Biochemist: The target is a peptidase S24/S26A/S26B/S26C domain-containing protein from Bacillota: MNYDYEGKENAITAEHLKNGEVCKVIGFGQSMSPILKSGQPVICEPVTEETDLKKNDIVLCKVKGKYYLHKISAIKNGVSYQISNNHGHVNGTISRNNIYGKVIEIL

The starting antibody Fv, numbered sequentially along its heavy chain (HC) and light chain (LC), is: VH: QVQLVQSGAEVKKPGASVKVSCKASGYDFQRRNVHWVRQAPGQGLEWMGWIFAYNGRANYAQKVQGRVTMTADTSTSTAYMDLRSLRSDDTAVYYCARSISGFAFDVWGQGTTVTVSS VL: DIVMTQTPLSLSVTPGQPASISCKSSQSLVDYYGNNKLYWYLQKPGQPPQLLIYEASKRASGVPDRFSGSGSGTDFTLKISRVEAEDVGIYYCMQGLRRRGTFGQGTKVEIK

Co-folded model of the target and the binder:
Amino acid sequence: MNYDYEGKENAITAEHLKNGEVCKVIGFGQSMSPILKSGQPVICEPVTEETDLKKNDIVLCKVKGKYYLHKISAIKNGVSYQISNNHGHVNGTISRNNIYGKVIEIL
Amino acid sequence: QVQLVQSGAEVKKPGASVKVSCKASGYDFQRRNVHWVRQAPGQGLEWMGWIFAYNGRANYAQKVQGRVTMTADTSTSTAYMDLRSLRSDDTAVYYCARSISGFAFDVWGQGTTVTVSS
Amino acid sequence: DIVMTQTPLSLSVTPGQPASISCKSSQSLVDYYGNNKLYWYLQKPGQPPQLLIYEASKRASGVPDRFSGSGSGTDFTLKISRVEAEDVGIYYCMQGLRRRGTFGQGTKVEIK
Repeated sequence: MNYDYEGKENAITAEHLKNGEVCKVIGFGQSMSPILKSGQPVICEPVTEETDLKKNDIVLCKVKGKYYLHKISAIKNGVSYQISNNHGHVNGTISRNNIYGKVIEIL
Repeated sequence: QVQLVQSGAEVKKPGASVKVSCKASGYDFQRRNVHWVRQAPGQGLEWMGWIFAYNGRANYAQKVQGRVTMTADTSTSTAYMDLRSLRSDDTAVYYCARSISGFAFDVWGQGTTVTVSS
Repeated sequence: DIVMTQTPLSLSVTPGQPASISCKSSQSLVDYYGNNKLYWYLQKPGQPPQLLIYEASKRASGVPDRFSGSGSGTDFTLKISRVEAEDVGIYYCMQGLRRRGTFGQGTKVEIK
């Protein structure tokens, strides 16, 4: 199944989220423990211009060319989103255009 | 053992509000969605909405949108459903249920009877 | 909202005989992954509902194999291969394709 591949699946998943599809996303590693365990699927809904994004939302996003299933740790001026893991490591700050999906269910 | 235990029966007058609690045990409460389903006497099941306990965000059925608020308290592992501006047709048994995936509700509370009468 | 229609609304079955319940949706319930977001519940007298089938055909944990679900798109069927006394109750189908779920009106199954 295409969405079980890590790197390639994330890019494909991002395109389907842009097209309005609700998607299953699987992340690996310990960066989101304890809230997400390695290999634990989540359900992401598309992020649109109307989506309400807040601190601590878990998002599928792209930071410096890499995909992350990480949390919004800060929002600056309503337009810039700081992305970090669940242990305080900041991946970077991005615009909404690089946030594709918001987690609505942990499986 | 996973359990959902609901608050006791309520009798209300039209125009009042009711808040039903649903205390979860036996699983990591913040990692699951809790759904609310009601059943009027002699009638079928009506889905009311769900809440994602991790971030406190809810989605509501169109019929109750504007009158219902669903909340979750992760410190007590308790979900709440607050229904306002009660009408006689809100008389029902109200259930909470845990989702294991989407709308697959594998564990249900015992139900809370809410009676709305003038 | 997606409308769910069950037939029949009531069913009287001789013990040990099969039973079949139809559920039709006003829209396709197939998600992006090809899964049918259709669920079956049983509510026994005086009890909360219990999950029987999820994603049209997958049995929930502890559900006997005499229960099977089938169908895709808009047409779904729940079958009980040999009805037992403990199977009495009201059966509901439910769609869960997007953010909002919808139950069918229910099918009452009785033993005659």

Structural biologist: All structures and binding effects here are predictions, not experimental findings.

Biochemist: The first step changes HC R to T at position 31, Y to F at 54 and S to G at 99. Is binding preserved?

Structural biologist: No, predicted binding is greatly reduced, so the start remains the current lead. Originally, HC R31 hydrogen-bonds to target P34, I35 and Q40, HC Y54 to the target N56 backbone, and HC S99 to target E105. The changes remove those bonding groups, but the variant's placement is too uncertain to show which loss matters.

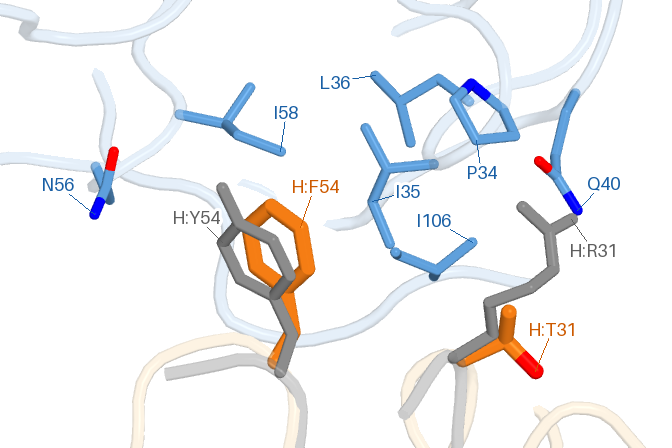
HC R to T at 31 and Y to F at 54 are overlaid on the lead's pose near target I35, Q40 and N56, with old side chains gray, new ones orange and target residues blue. Throughout, dashed lines are the polar contacts of just the one model drawn; only those that persist from model to model count as bonds in the text.

Biochemist: I can only afford improvements. Do HC R to G at 31, HC N to L at 33 and LC Y to L at 33 qualify?

Structural biologist: They don't; computed binding falls sharply. Besides losing the arginine, the variant gives up hydrogen bonds from HC N33 to the target I104 backbone and from LC Y33 to the target K24 backbone. Leucine side chains cannot make these, and any replacement contacts are uncertain.

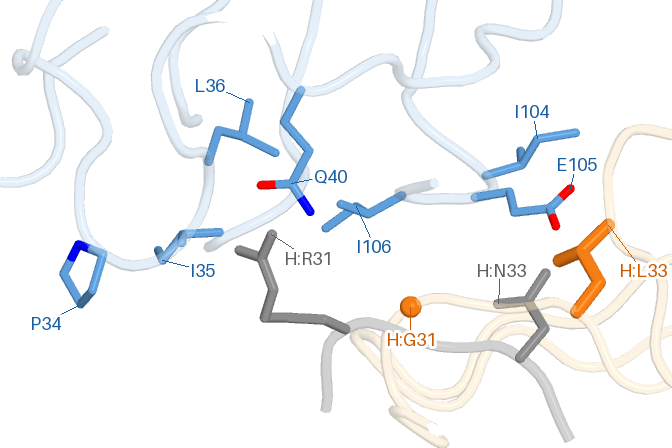
HC R to G at 31 and N to L at 33 appear with target I35, Q40 and I104.

Biochemist: After HC F to P at 52, N to R at 55 and G to S at 102, how does the binder compare with the current lead?

Structural biologist: It is predicted to bind far worse. HC F52 lies against target V103, I104 and I106, HC N55 grazes the target, and the HC G102 backbone bonds to target E105. Losing the ring over that hydrophobic strand may hurt, though the new arrangement is unresolved.

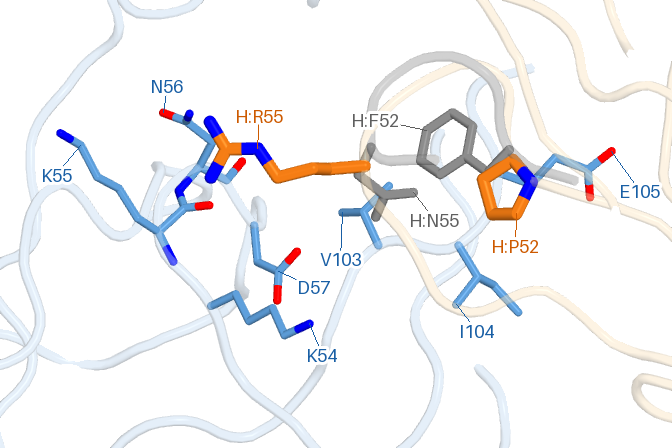
HC F to P at 52 and N to R at 55 are overlaid near target D57, V103 and I104.

Biochemist: Does binding survive HC R to S at 31, HC W to P at 50 and LC Y to F at 32?

Structural biologist: No, it drops steeply in the model. HC W50 normally rests on target I104, and LC Y32 hydrogen-bonds to target H16. Proline removes a broad ring and phenylalanine lacks the hydroxyl, but without a dependable structure these are only possible causes.

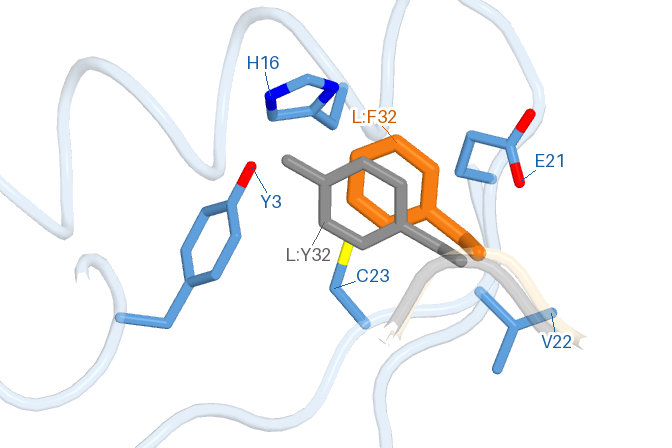
LC Y to F at 32 is overlaid near target H16 and E21.

Biochemist: Do HC Y to D at 54, HC S to R at 101 and LC Y to T at 32 count as an improvement?

Structural biologist: They don't; expected binding goes far down. HC S101 only brushes the target, whereas HC Y54 covers target I35 and I58, and LC Y32 meets target H16 and E21. The new contacts are unclear, though aspartate seems ill suited to two isoleucines.

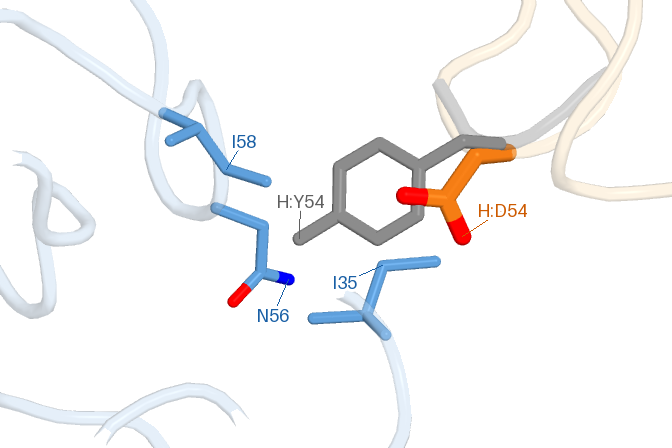
HC Y to D at 54 is overlaid near target I35, N56 and I58.

Biochemist: How does HC F to I at 52, R to Y at 57 and G to N at 102 compare?

Structural biologist: It binds much worse in the prediction. HC R57 forms salt bridges with target D52 and D57, which neutral tyrosine cannot replace. Both other changes affect contacts with the target's 103–106 strand, and the variant has no reliable placement to separate their effects.

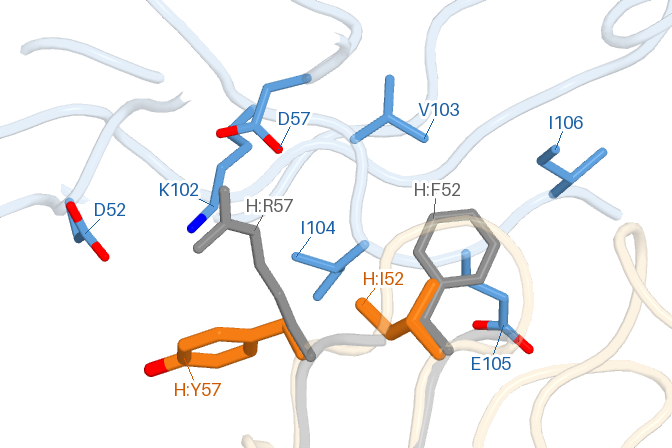
HC R to Y at 57 and F to I at 52 are overlaid near target D52, D57 and I104.

Biochemist: Is binding retained with HC R to F at 57, LC Y to V at 33 and LC R to H at 99?

Structural biologist: No, modelled binding is much weaker. This removes the arginine facing the target aspartates, the ring against target C23 and K24, and LC R99, which pairs with target E45. Lost charge pairing is plausible, although the resulting geometry is uncertain.

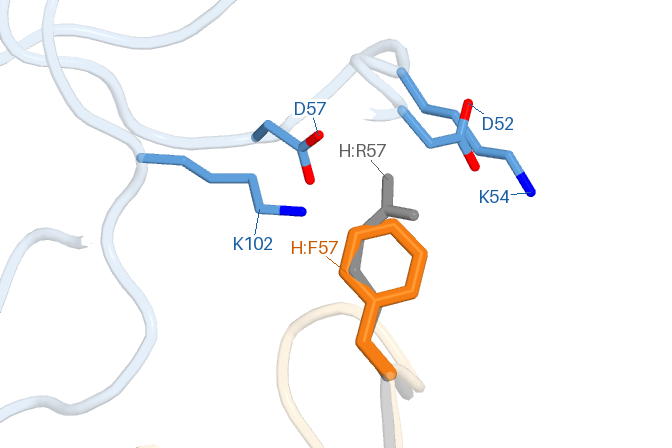
HC R to F at 57 is overlaid near target D52, K54 and D57.

Biochemist: Would HC R to T at 31, LC Y to H at 33 and LC R to F at 99 earn a place in my budget?

Structural biologist: No, predicted binding falls heavily. Phenylalanine cannot form the salt bridge to target E45, and threonine probably lacks the reach to target Q40. The model cannot say where the replacements settle.

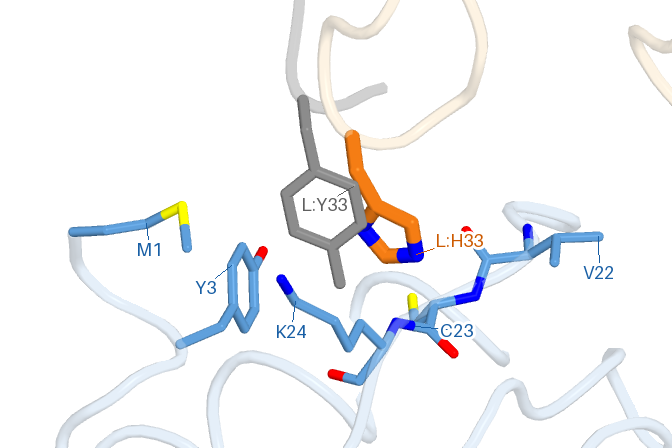
LC Y to H at 33 is overlaid near target C23 and K24.

Biochemist: Where do HC N to S at 33, HC Y to P at 54 and LC Y to F at 32 leave us?

Structural biologist: Far below the current lead in computed binding. The original residues hydrogen-bond to target I104, N56 and H16, respectively. Proline might also distort its loop, but there is no trustworthy complex to check.

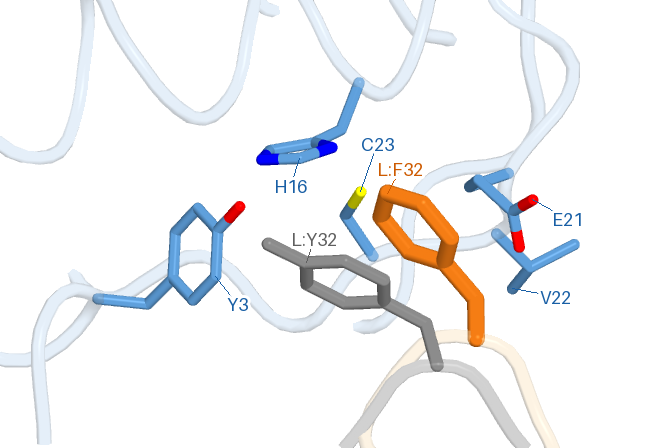
LC Y to F at 32 is overlaid beside target H16, E21 and C23.

Biochemist: Is binding preserved with HC F to Y at 103, LC Y to S at 32 and LC Y to R at 33?

Structural biologist: No, it is expected to weaken greatly. HC F103 has no consistent target contact, while the two LC tyrosines cover target H16, E21, C23 and K24. Removing both rings may uncover that patch, though the variant's position is unsettled.

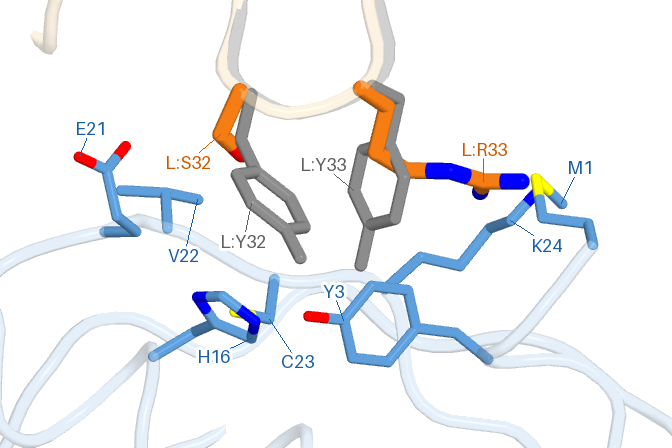
LC Y to S at 32 and Y to R at 33 are overlaid near target H16, C23 and K24.

Biochemist: Do HC R to Y at 32, N to R at 55 and S to N at 101 qualify as a gain?

Structural biologist: They don't; predicted binding plunges. All three original residues only skim the target, and their replacements cannot be placed reliably. The contacts don't explain this loss.

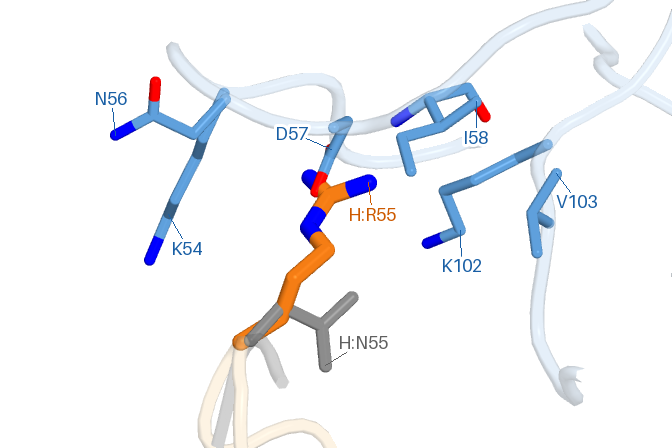
HC N to R at 55 is overlaid near target K54, D57 and V103.

Biochemist: Following HC N to S at 33, LC Y to L at 32 and LC R to G at 99, how does it compare?

Structural biologist: Its modelled binding is far worse, so the start is still the current lead. The side chains bonding to target I104, H16 and E45 are replaced together. That may loosen both chains' hold, but the new contacts are undetermined.

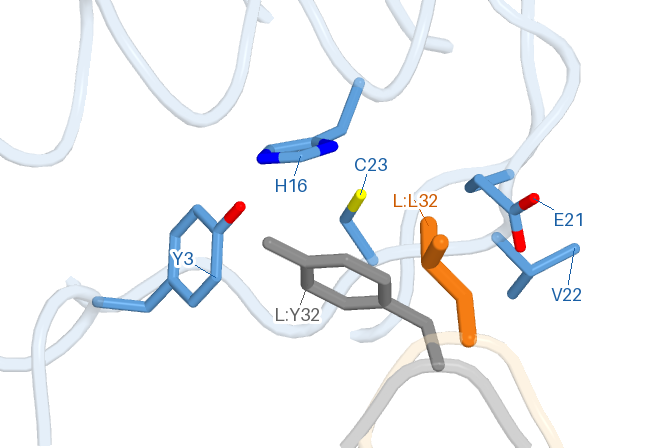
LC Y to L at 32 is overlaid near target H16 and E21.

Biochemist: Does binding hold with HC S to L at 101, HC G to L at 102 and LC Y to L at 33?

Structural biologist: It holds and improves in the prediction, making this the current lead. HC L101 now rests against target L107 and HC L102 against target I104, with both backbones bonding to target E105. HC R31 and R32 gain hydrogen bonds to the target I106 backbone. Meanwhile, LC L33 loses the tyrosine's contacts, LC Y32 its bond to target H16, and HC Q30 its contact with target I35. I infer that a closer fit along the target's terminal strand outweighs those losses.

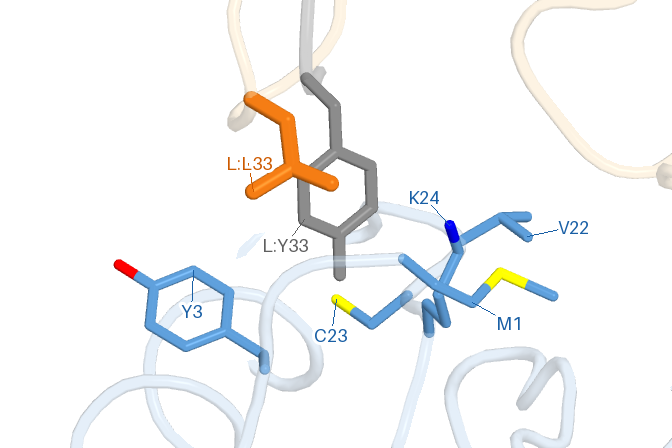
LC Y to L at 33 appears with target V22, C23 and K24.

Biochemist: On that lead, are HC F to L at 52, HC S to A at 99 and LC Y to S at 32 worth paying for?

Structural biologist: No, computed binding drops sharply. HC S99 only grazes target E105 in this lead, but HC F52 spans target V103 through I106, and LC Y32 lies against target H16 and C23. Smaller side chains probably cover less, though their arrangement is uncertain.

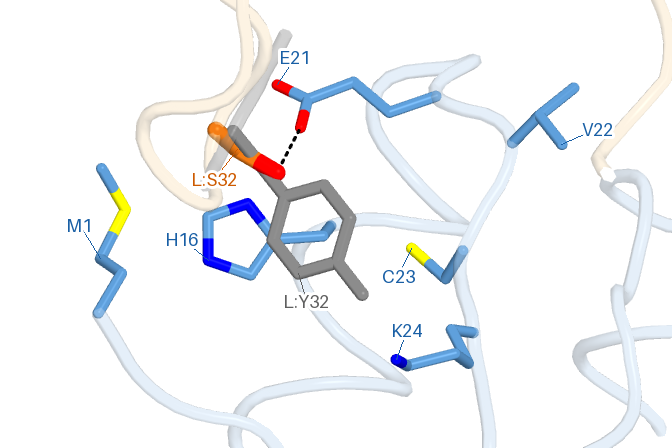
LC Y to S at 32 appears with target H16, C23 and K24.

Biochemist: How do HC R to T at 31, HC S to G at 99 and LC G to A at 101 compare with the current lead?

Structural biologist: The variant is predicted to bind far better and becomes the current lead. HC T31 gives up the bonds to target P34, I35 and Q40 but keeps the backbone pairing and packing with target I106. Neighbouring HC R32 gains a salt bridge to target E105, which may help. HC G99 still only skims that glutamate, and LC A101 makes no lasting target contact.

Both HC changes also appear in the first step, on the starting design and alongside HC Y to F at 54. Context evidently matters, and no single change can take the credit.

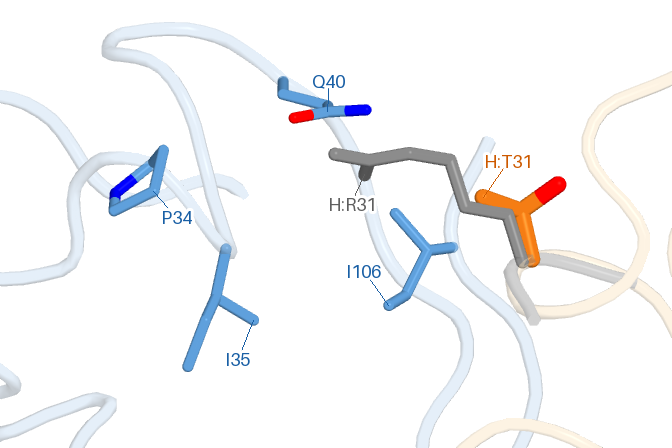
HC R to T at 31 appears with target P34, I35, Q40 and I106.

Biochemist: Is binding preserved after HC R to D at 57, I to K at 100 and L to K at 102?

Structural biologist: No, predicted binding is greatly reduced, and the current lead stands. HC D57 pairs with target K54 and K102 but faces a like charge in target D57, the arginine's former partner. HC K102 keeps the leucine's contacts and adds a salt bridge to target E45, while HC position 100 stays peripheral. HC R32 loses its bridge to target E105. That loss, the repulsion and the cost of stripping water from new charges may outweigh the added pairs.

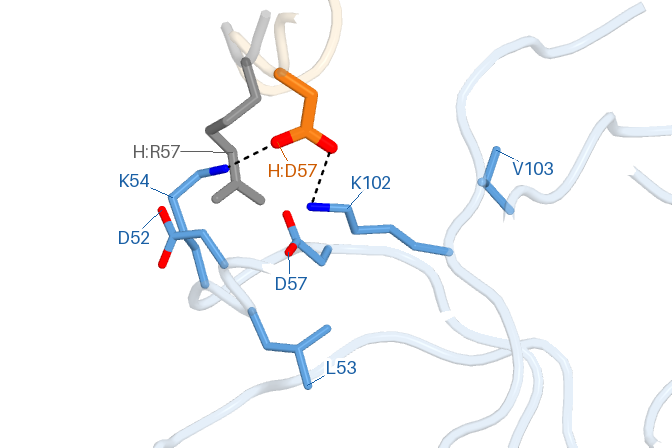
HC R to D at 57 appears with target K54, D57 and K102.

Biochemist: Which design is best overall?

Structural biologist: The one carrying HC T31, G99, L101 and L102 with LC L33 and A101. It has a confidently modelled interface and is predicted to bind far better than the start: VH: QVQLVQSGAEVKKPGASVKVSCKASGYDFQTRNVHWVRQAPGQGLEWMGWIFAYNGRANYAQKVQGRVTMTADTSTSTAYMDLRSLRSDDTAVYYCARGILLFAFDVWGQGTTVTVSS VL: DIVMTQTPLSLSVTPGQPASISCKSSQSLVDYLGNNKLYWYLQKPGQPPQLLIYEASKRASGVPDRFSGSGSGTDFTLKISRVEAEDVGIYYCMQGLRRRATFGQGTKVEIK

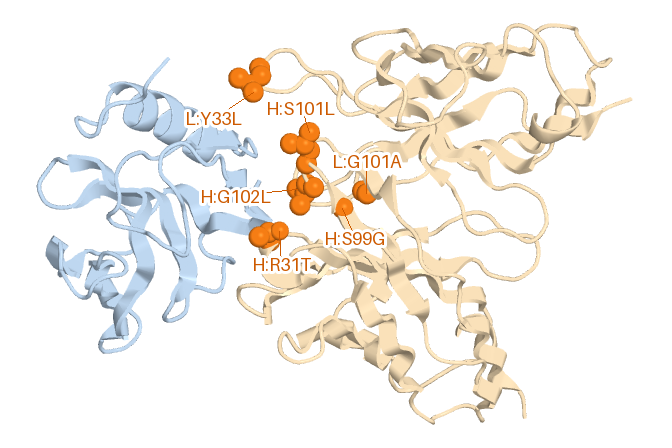
The final complex shows the target in pale blue and the binder in pale orange, with side chains differing from the start as orange spheres.

Biochemist: What does this target want from a binder?

Structural biologist: The predictions favor hydrophobic cover over target V103 through L107, from aromatic HC W50 and F52 and leucines at HC 101 and 102. Hydrogen bonds from HC N33 and the backbones of HC 31, 101 and 102 secure that stretch. Around it, they favor tyrosines at HC 54 and LC 32, and arginines at HC 32, HC 57 and LC 99 facing target E105, D57 and E45, respectively.

They disfavor combinations that strip those rings, replace them with proline, or remove those positive charges, even when new salt bridges form. Because every step bundles changes, each position's preference remains an inference.